The target is a histidine kinase from Lachnospiraceae, possibly a single domain of it.

Target sequence: MTQWKRLNSESSDYVIKNYDLDLIIKQAIHKYAPQFIHRKIRLYYPPVSIQVLTDEKWLLFIIEQVLSNSIKYTRQGSVTISVTPDKVLKIKDTGIGIAPEDVPRIFEKGFTGYNGRADKKSTGLGLYLCKQAAERLSHKISAESAPNTGTTISIDLHTDESIAN

Starting minibinder: MLEELKKILENNELSAKEVHRLFSKYSKKIPIEEHEEMIALLDYYYEKYGDDMPYIIFGDPDDFDEFYNQ

The two are predicted to dock like this:
Amino acid sequence: MTQWKRLNSESSDYVIKNYDLDLIIKQAIHKYAPQFIHRKIRLYYPPVSIQVLTDEKWLLFIIEQVLSNSIKYTRQGSVTISVTPDKVLKIKDTGIGIAPEDVPRIFEKGFTGYNGRADKKSTGLGLYLCKQAAERLSHKISAESAPNTGTTISIDLHTDESIAN
Amino acid sequence: MLEELKKILENNELSAKEVHRLFSKYSKKIPIEEHEEMIALLDYYYEKYGDDMPYIIFGDPDDFDEFYNQ
């Protein structure tokens, strides 16, 4: 069995099941815990007891990318992970925010926004890939932000029972 | 359960770690609809204890101890 066959199988296989959202969120938190502590950024996550119909690996990827961005753009302050009763996952930071004209574009391929920043070899692909993964999972991803207020990324995990849509 | 938590906090002199453990314990029992109020209550204790409060809240307290010991 060649490496090519394993990569193709992994990249083409989704495992769509009901997963415990709390466990997925905690995996992402555990990965980024050192950065929250080192940067002195407070992380609030009230645990939830919610099952979601999703792919664990891809949802974890989305959460990780959003947390990474929140940490990058929050100098001092907090990040809050919360889930609404209708299964909207929200990741809110108190960071520098996004200009209103840029908010519709943050999910575009290659968009780096904000003065064409050439930061840290960023290619502007992280949120674009989040949008792609969310669409494949039938999750709607959106953003609300204002300069000097912070950013909230919302991922609507509620899906119609008909996944075939 | 949020009212129980408030009473315990009001009636006791607790260390920052004890406050954190209480919030972590009760957060599992508090319905999602009350989470914003619970976070607002926790912000008060962050102001009170400052840097003695853990930076990761509502996680398992024991999972993150090594990160807080520097």
């Amino acid at each position: 069995m060649t490496q090519w066959k394993r990569l193709n199988s992994e990249s083409s296989d989704y495992v769509i099941k009901n997963y415990d959202l709390d466990l997925i969120i905690k995996q992402a938190i555990h990965k980024y815990a050192p950065q929250f502590i080192h940067r002195k950024i407070r992380l609030y996550y009230p645990p939830v007891s919610i099952q979601v119909l999703t792919d664990e690996k891809w949802l974890l990827f989305i959460i990780e990318q959003v947390l990474s961005n929140s940490i990058k753009y929050t100098r001092q302050g907090s990040v809050t992970i919360s889930v609404t009763p209708d299964k909207v996952l929200k990741i809110k930071d108190t960071g520098i925010g996004i200009a209103p004209e840029d908010v519709p574009r943050i999910f575009e391929k290659g968009f780096t926004g904000y003065n064409g920043r050439a930061d840290k070899k960023s290619t502007g692909l992280g949120l674009y890939l989040c949008k792609q993964a969310a669409e494949r999972l039938s999750h709607k991803i959106s953003a609300e932000s204002a300069p000097n207020t912070g950013t909230t990324i919302s991922i609507d995990l509620h899906t119609d029972e008909s996944i075939a849509n | 359960m949020l009212e129980e938590l408030k009473k315990i906090l009001e009636n006791n002199e607790l260390s920052a770690k004890e406050v954190h453990r209480l919030f972590s314990k009760y957060s599992k029992k508090i319905p999602i609809e009350e989470h914003e109020e619970m976070i607002a209550l926790l912000d008060y204790y962050y102001e009170k204890y400052g840097d003695d409060m853990p930076y990761i809240i509502f996680g398992d307290p024991d999972d993150f101890d090594e990160f807080y010991n520097q």

Nothing here is measured in the lab: the structures and the effect of every substitution are computed predictions.

Trial 1 makes I39L in the binder's third helix and is predicted to be neutral. The leucine lies against the target's Y44 and P46, a reasonable place for an aliphatic side chain. The starting design cannot be placed on the target with confidence, though, so there are no earlier contacts to compare, and it remains the incumbent.

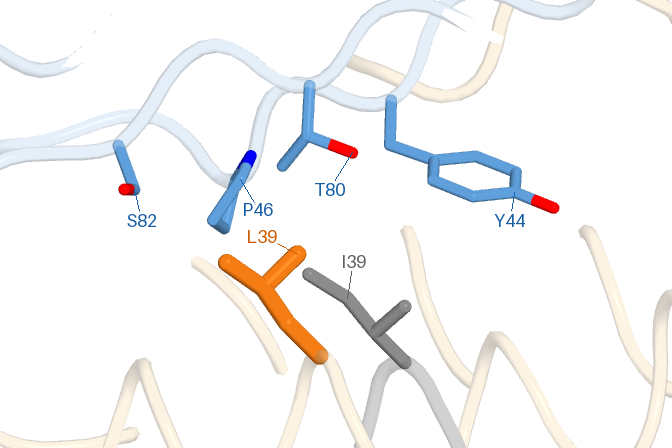
Binder substitution I39L near target Y44 and P46, with the old side chain in gray, the new one in orange and target residues in blue. Only one of the repeated predictions is pictured each time, with dashes for its possible hydrogen bonds; the discussion ignores those that don't recur across predictions.

Trial 2 combines D43N in the third helix with F58Y in the following loop, and predicted affinity is essentially unchanged. Removing a charge and adding a hydroxyl leave the placement as uncertain as before, and neither is kept.

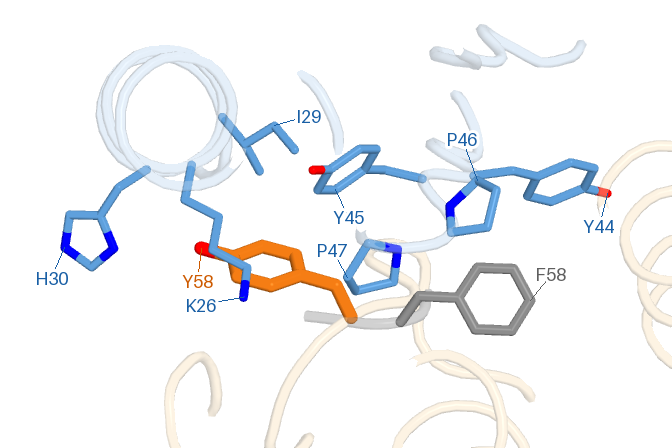
Binder F58Y with target K26, I29, H30 and Y44 to P47.

In trial 3, I56Y in that loop and F67Y in the fourth helix are together predicted to be beneficial. The binder now has a defined pose. Its Y67 lies across the target's H30, A33, P34 and I37 and hydrogen bonds to H30, while its Y56 only grazes target L43. Tyrosine suits a largely nonpolar helix face with a histidine on it, offering both a ring and a polar group. That makes position 67 the likelier contributor, although the two are not separated. Both enter the incumbent.

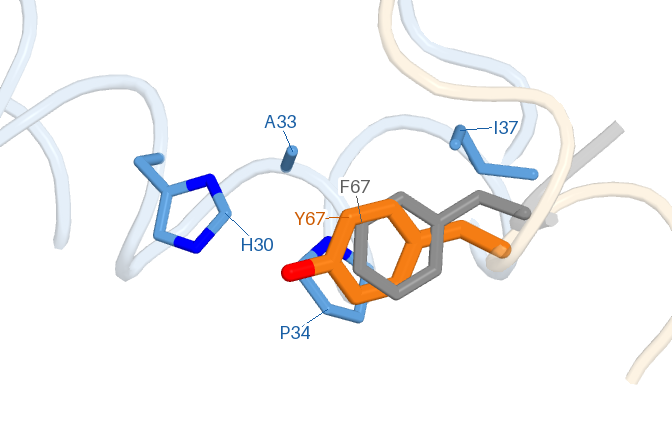
Binder F67Y with target H30, A33, P34 and I37.

Trial 4 tries L42D, Y55F and Y67L, and predicted affinity falls. The variant has no reliable pose. In the incumbent, binder L42 in the third helix rests on target Y44, and the loop residue Y55 covers target I37, K40 and R42. Aspartate puts a charge where leucine met an aromatic ring, phenylalanine drops a hydroxyl, and leucine at 67 cannot hydrogen bond to target H30. Any of these could contribute.

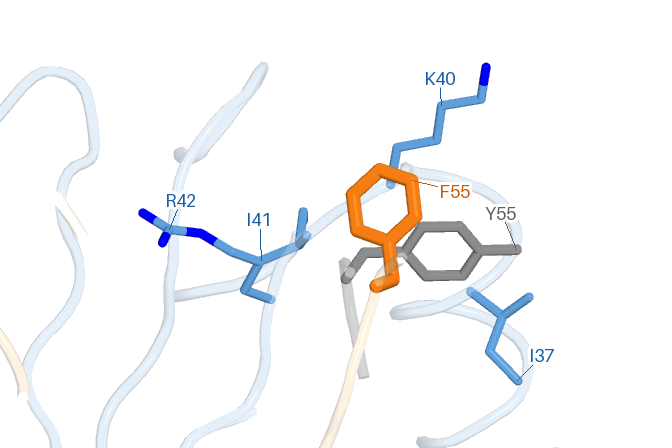
Binder Y55F with target I37, K40, I41 and R42.

Trial 5, I32N with Y68F, scores below the incumbent in the prediction. Binder I32, early in the third helix, sits against a mostly hydrophobic patch formed by target V48, I50, V83, T84 and P85, whereas Y68 in the fourth helix has no consistent contact. A polar amide on that patch is the more plausible problem, but the variant's pose is too uncertain to confirm it.

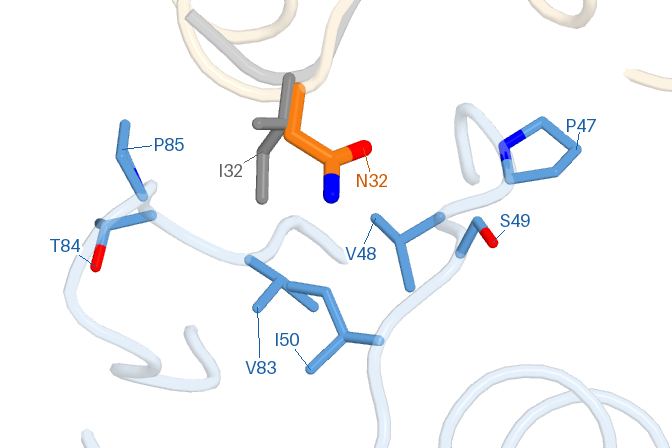
Binder I32N, with the variant laid onto the earlier design's pose, near target V48, I50, V83, T84 and P85.

For trial 6 the substitutions are K28L, I57L and Y67V, and the set is predicted to be deleterious. Binder K28, in the second helix, only brushes target P47, while the loop residue I57 packs against target A33 and L43. Leucine changes the branching at 57, and valine at 67 gives up both the ring and the hydroxyl that engaged target H30. The defined pose is lost again, which fits a role for Y67 without isolating it.

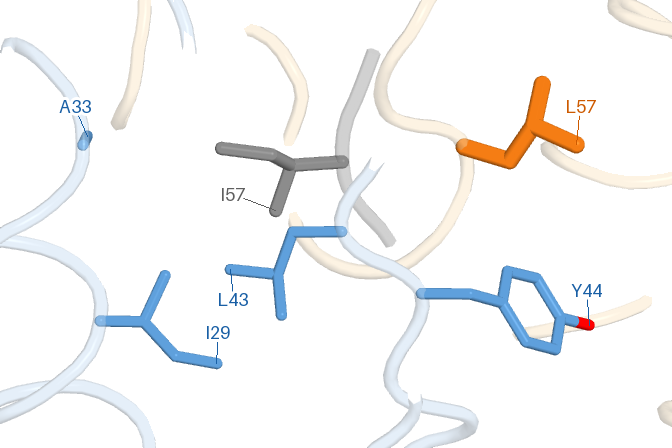
Binder I57L, with the variant laid onto the earlier design's pose, near target I29, A33, L43 and Y44.

With K28D, E33D and F64N in trial 7, predicted affinity is much lower. Binder K28 and E33 are peripheral, just reaching target P47 and P85 respectively, but F64 in the fourth helix sits on target I29 and A33. Asparagine is a small, polar replacement for that ring, and aspartate generally favors helices less than lysine or glutamate does. Both effects may count, and no dependable pose is left to distinguish them.

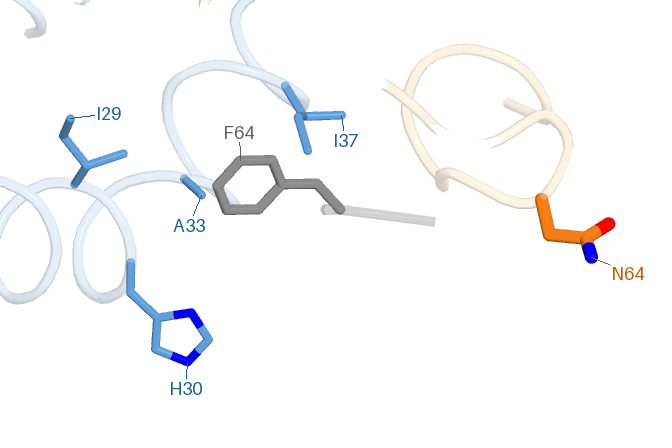
Binder F64N, with the variant laid onto the earlier design's pose, near target I29, H30, A33 and I37.

Trial 8 brings together I32T, P54L and Y55I and is predicted to be severely damaging. Threonine offers less nonpolar surface to the patch around target I50 and V83. In the binder's loop, P54 makes a backbone hydrogen bond to target R42, and replacing proline may loosen the conformation that presents it, just as Y55 next door loses its ring. The variant cannot be placed reliably, so these remain inferences.

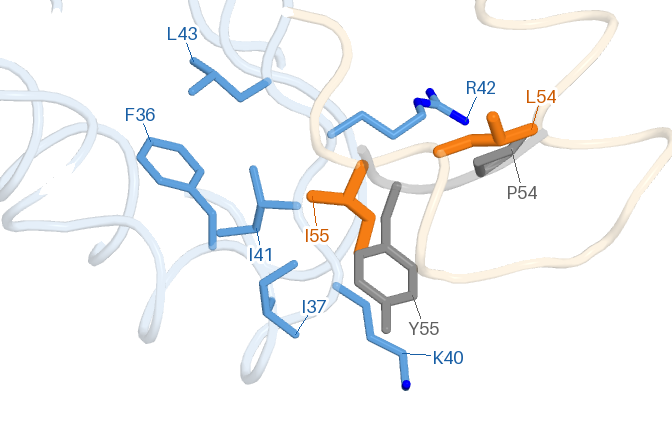
Binder P54L and Y55I with target F36, I37 and K40 to L43.

Trial 9 makes the single loop substitution F58I, and predicted affinity rises. The phenylalanine only skimmed target L43, Y44 and Y45. Isoleucine packs against Y44, and its backbone hydrogen bonds to the backbones of L43 and Y45. Beta-branched residues favor an extended chain, so the likely explanation is that the loop now pairs with the edge of the target's strand. Binder F64 also gains contact with target H30. I58 is carried forward.

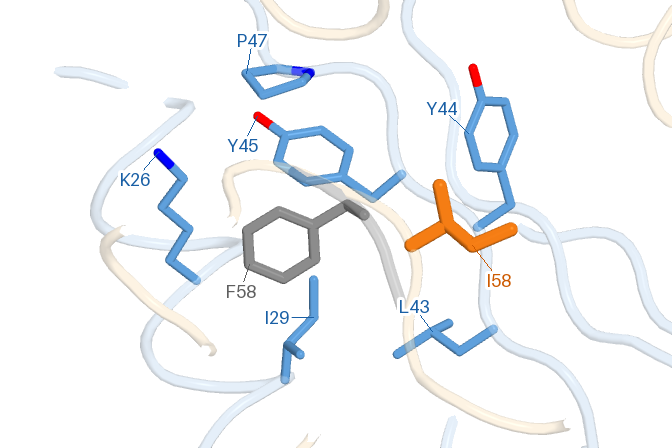
Binder F58I with target L43, Y44, Y45 and P47.

Trial 10 introduces L42M, D43E and Y55N, which together are predicted to be strongly advantageous. Methionine keeps leucine's contact with target Y44, and the longer glutamate joins it there, where aspartate had only grazed target K92. At 55, the tyrosine's packing on target K40 and R42 gives way to a hydrogen bond from the binder's backbone to R42, so a ring is evidently not required at this position.

The neighbors adjust too: binder Y46, M53 and Y56 gain contacts with target Y44, R42 and I37 respectively, while binder I32, M38 and I39 each give up some packing. The gain may come from a better seating of helix and loop around the target's strand, and no one substitution can take the credit. All three join the incumbent.

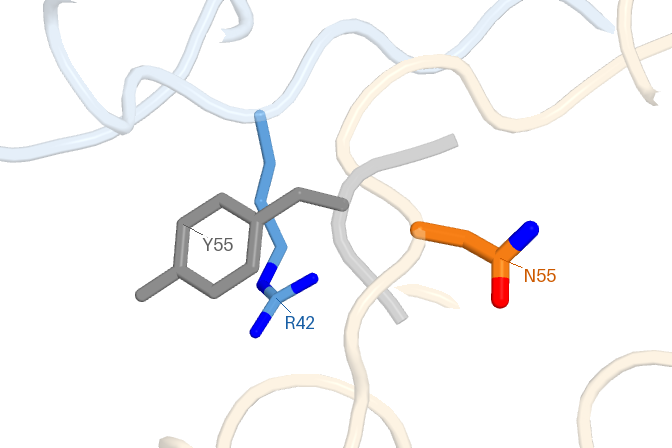
Binder Y55N beside target R42, with the old binder laid onto the new pose.

In trial 11, F23L plus D63E scores above the incumbent in the prediction. Position 23, in the binder's second helix, has no persistent target contact with either residue. In the fourth helix, D63 formed a salt bridge with target K26 and a backbone hydrogen bond to H30. Glutamate gives up the salt bridge but packs against both residues and hydrogen bonds to H30. Its extra reach may suit this helix face, though an indirect effect of L23 cannot be excluded. Both are kept, at the cost of binder M53's packing on target R42.

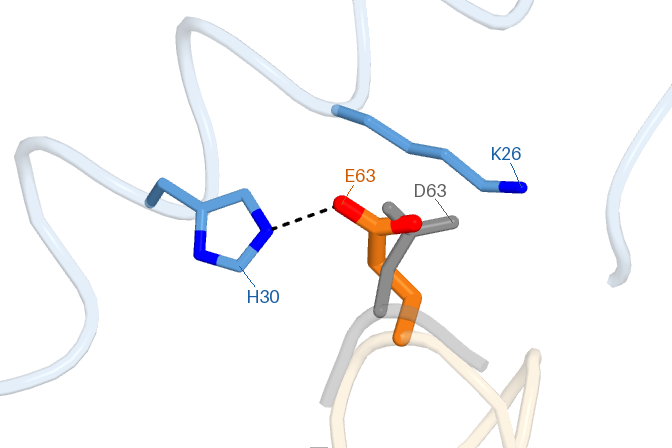
Binder D63E with target K26 and H30.

Trial 12 changes one loop residue, G59L, and predicted affinity falls sharply. The glycine lay lightly against target Y45 and P47. Leucine finds target I29, and the binder's third helix picks up contacts, but binder I58 loses target R42, D60 loses its packing on K26, and Y67 loses its hydrogen bond to H30. Glycine probably provides a close fit or a backbone turn that a bulky residue cannot reproduce.

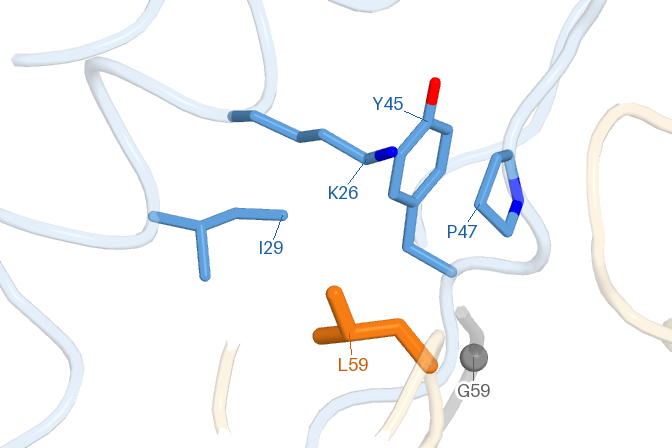
Binder G59L with target K26, I29, Y45 and P47.

Trial 13 pairs H35K with Y56I and is predicted to be strongly deleterious. In the binder's third helix, lysine retains histidine's contact with target P46 and adds a hydrogen bond to the backbone of P47. The loop changes more. In the incumbent, binder Y56 covers target I37, K40 and R42 and pairs its backbone with L43. Isoleucine instead settles among target A33, F36, I37 and L43, and the backbone pairing passes to binder N55 and I57. This looks like a slip in register along the target's strand.

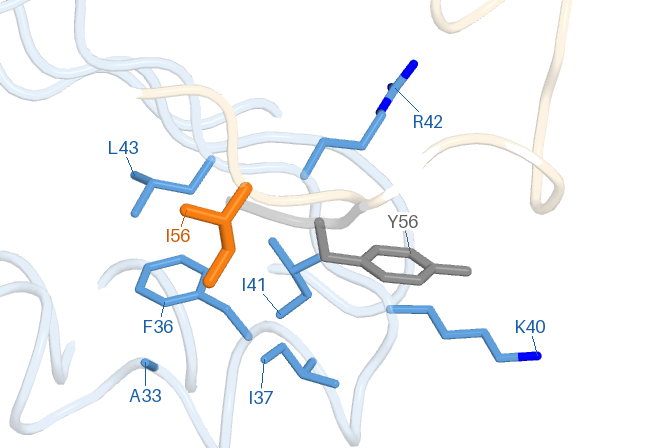
Binder Y56I with target A33, F36, I37, K40, R42 and L43.

Trial 14 combines Y56I with K29L, and predicted affinity is far lower than the incumbent's. Binder position 29, in the second helix, stays clear of the target either way. I56 occupies the same hydrophobic site, binder I57 loses target A33, and binder N55 trades its backbone bond to target R42 for bonds to the backbones of F36 and I41. Suspicion falls on the substitution shared with trial 13.

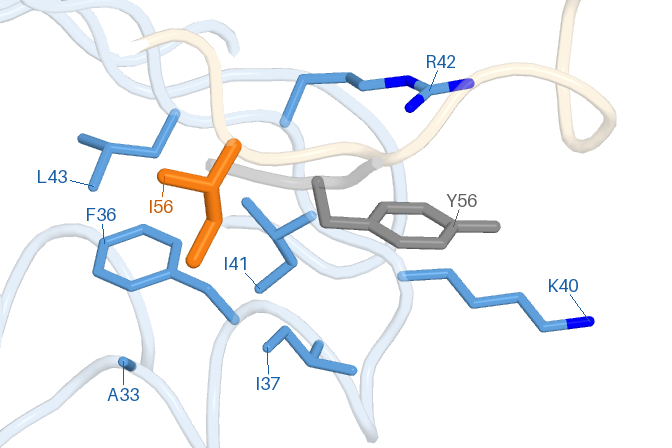
Binder Y56I, here accompanied by K29L, with target A33, F36, I37, I41, R42 and L43.

In trial 15, D60Q alone is predicted to be highly damaging. This loop aspartate sits against target K26 and P47 and forms a salt bridge with K26. Glutamine, longer and uncharged, moves to target I29. Binder E63 and Y67 both lose their hydrogen bonds to target H30, and E63 also comes off K26, suggesting that the salt bridge helps position the whole fourth helix.

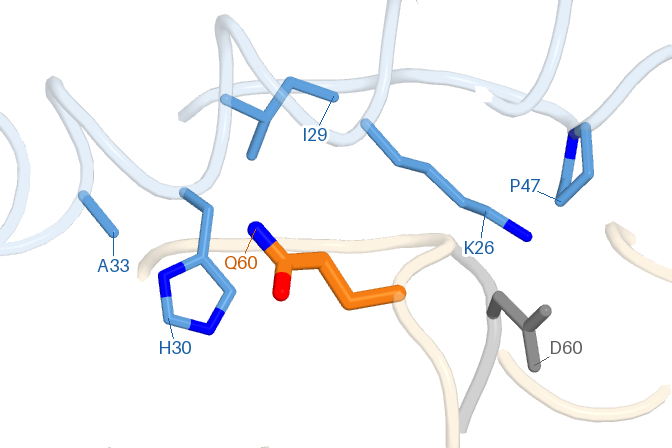
Binder D60Q with target K26, I29, H30 and P47.

Trial 16, E43K with D60N, lowers predicted affinity. Lysine at binder position 43 still lies on target Y44 and adds a hydrogen bond to T80. Asparagine keeps aspartate's size but lacks its charge, and it leaves target K26 for the backbone of Y45. Binder E63 and Y67 again lose interactions with target H30. Both amides tried at 60 thus point to the charge, although E43K complicates this comparison.

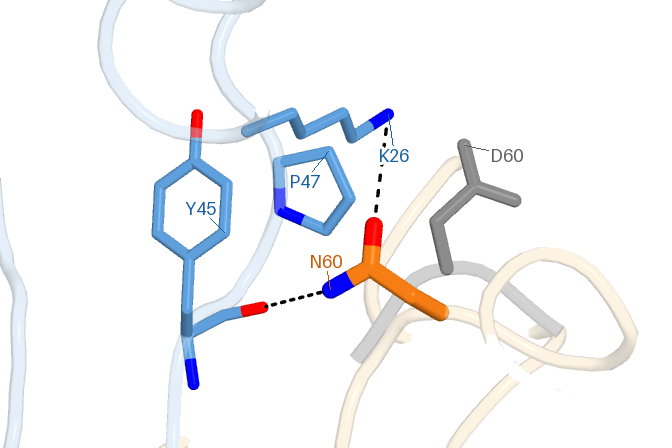
Binder D60N with target K26, Y45 and P47.

Trial 17 makes Y56F, G59L and Y68L, and the predicted result is far below the incumbent. Phenylalanine takes the site isoleucine took, among target A33, F36, I37 and L43, and loses the backbone pairing. L59 has no lasting contact, and L68 gives up the packing on target I37 that binder Y68 has acquired. G59L is already costly alone, so the size of the loss says little about the other two.

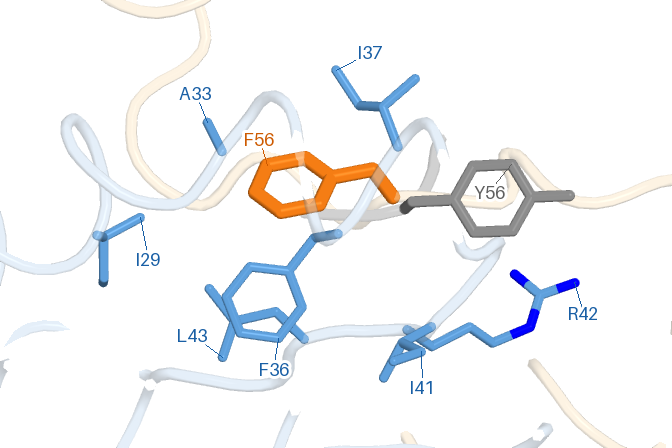
Binder Y56F with target A33, F36, I37, R42 and L43.

Trial 18 makes Y56I by itself, and predicted affinity drops steeply. The isoleucine again sits among target A33, F36, I37 and L43. Binder N55 and I57 take over the pairing with L43, while N55 and I58 lose their interactions with target R42 and I57 leaves A33. This substitution is enough to account for the losses in trials 13 and 14. Since phenylalanine shifts in the same way, the tyrosine's hydroxyl may be what keeps the side chain out by target K40 and R42 and the loop in register.

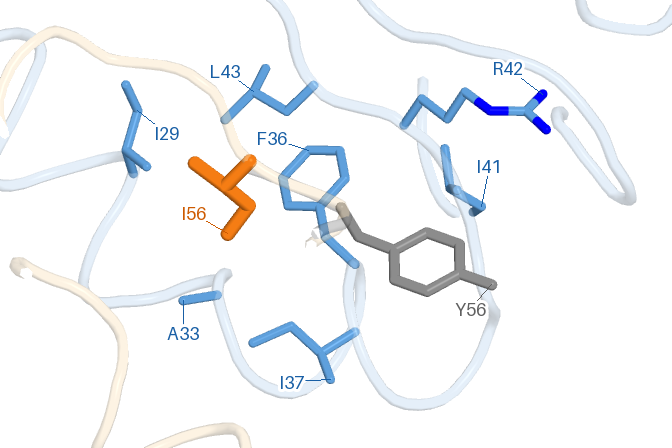
Binder Y56I with target A33, F36, I37, R42 and L43.

The best design overall comes from trial 11 and carries F23L, L42M, D43E, Y55N, I56Y, F58I, D63E and F67Y. Its predicted affinity is far higher than that of the start, and its interface is modelled with confidence.

Final sequence: MLEELKKILENNELSAKEVHRLLSKYSKKIPIEEHEEMIALMEYYYEKYGDDMPNYIIGDPDEFDEYYNQ

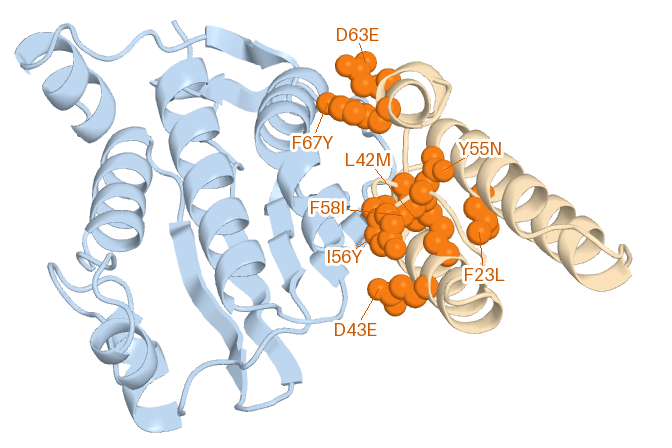
The final complex, with the target in pale blue, the binder in pale orange and the side chains that differ from the start as orange spheres.

Against this target, the predictions favor an extended binder loop paired with the backbone of target L43 and Y45, with further backbone bonds from binder G50, M53 and N55 to target R42. Within the loop they favor tyrosine at 56, isoleucine at 58, glycine at 59 and a negatively charged aspartate at 60 facing target K26. These preferences have the best support, each resting on a single substitution.

The evidence on either side of the loop comes from combined substitutions. The target's helix face from K26 to I37 appears to want aromatic rings at binder 64 and 67, with Y67 and E63 hydrogen bonding to target H30. Target Y44 suits long side chains such as the binder's M42 and E43, and the patch around target I50 and V83 suits a hydrophobic residue at binder 32.

The predictions argue against bulk at binder position 59, a neutral amide at 60 and a purely hydrophobic residue at 56, and more tentatively against polar replacements at 32 and 64 or aliphatic ones at 67. A new hydrophobic contact is not expected to help if it displaces the loop from the target's strand or the fourth helix from target K26 and H30.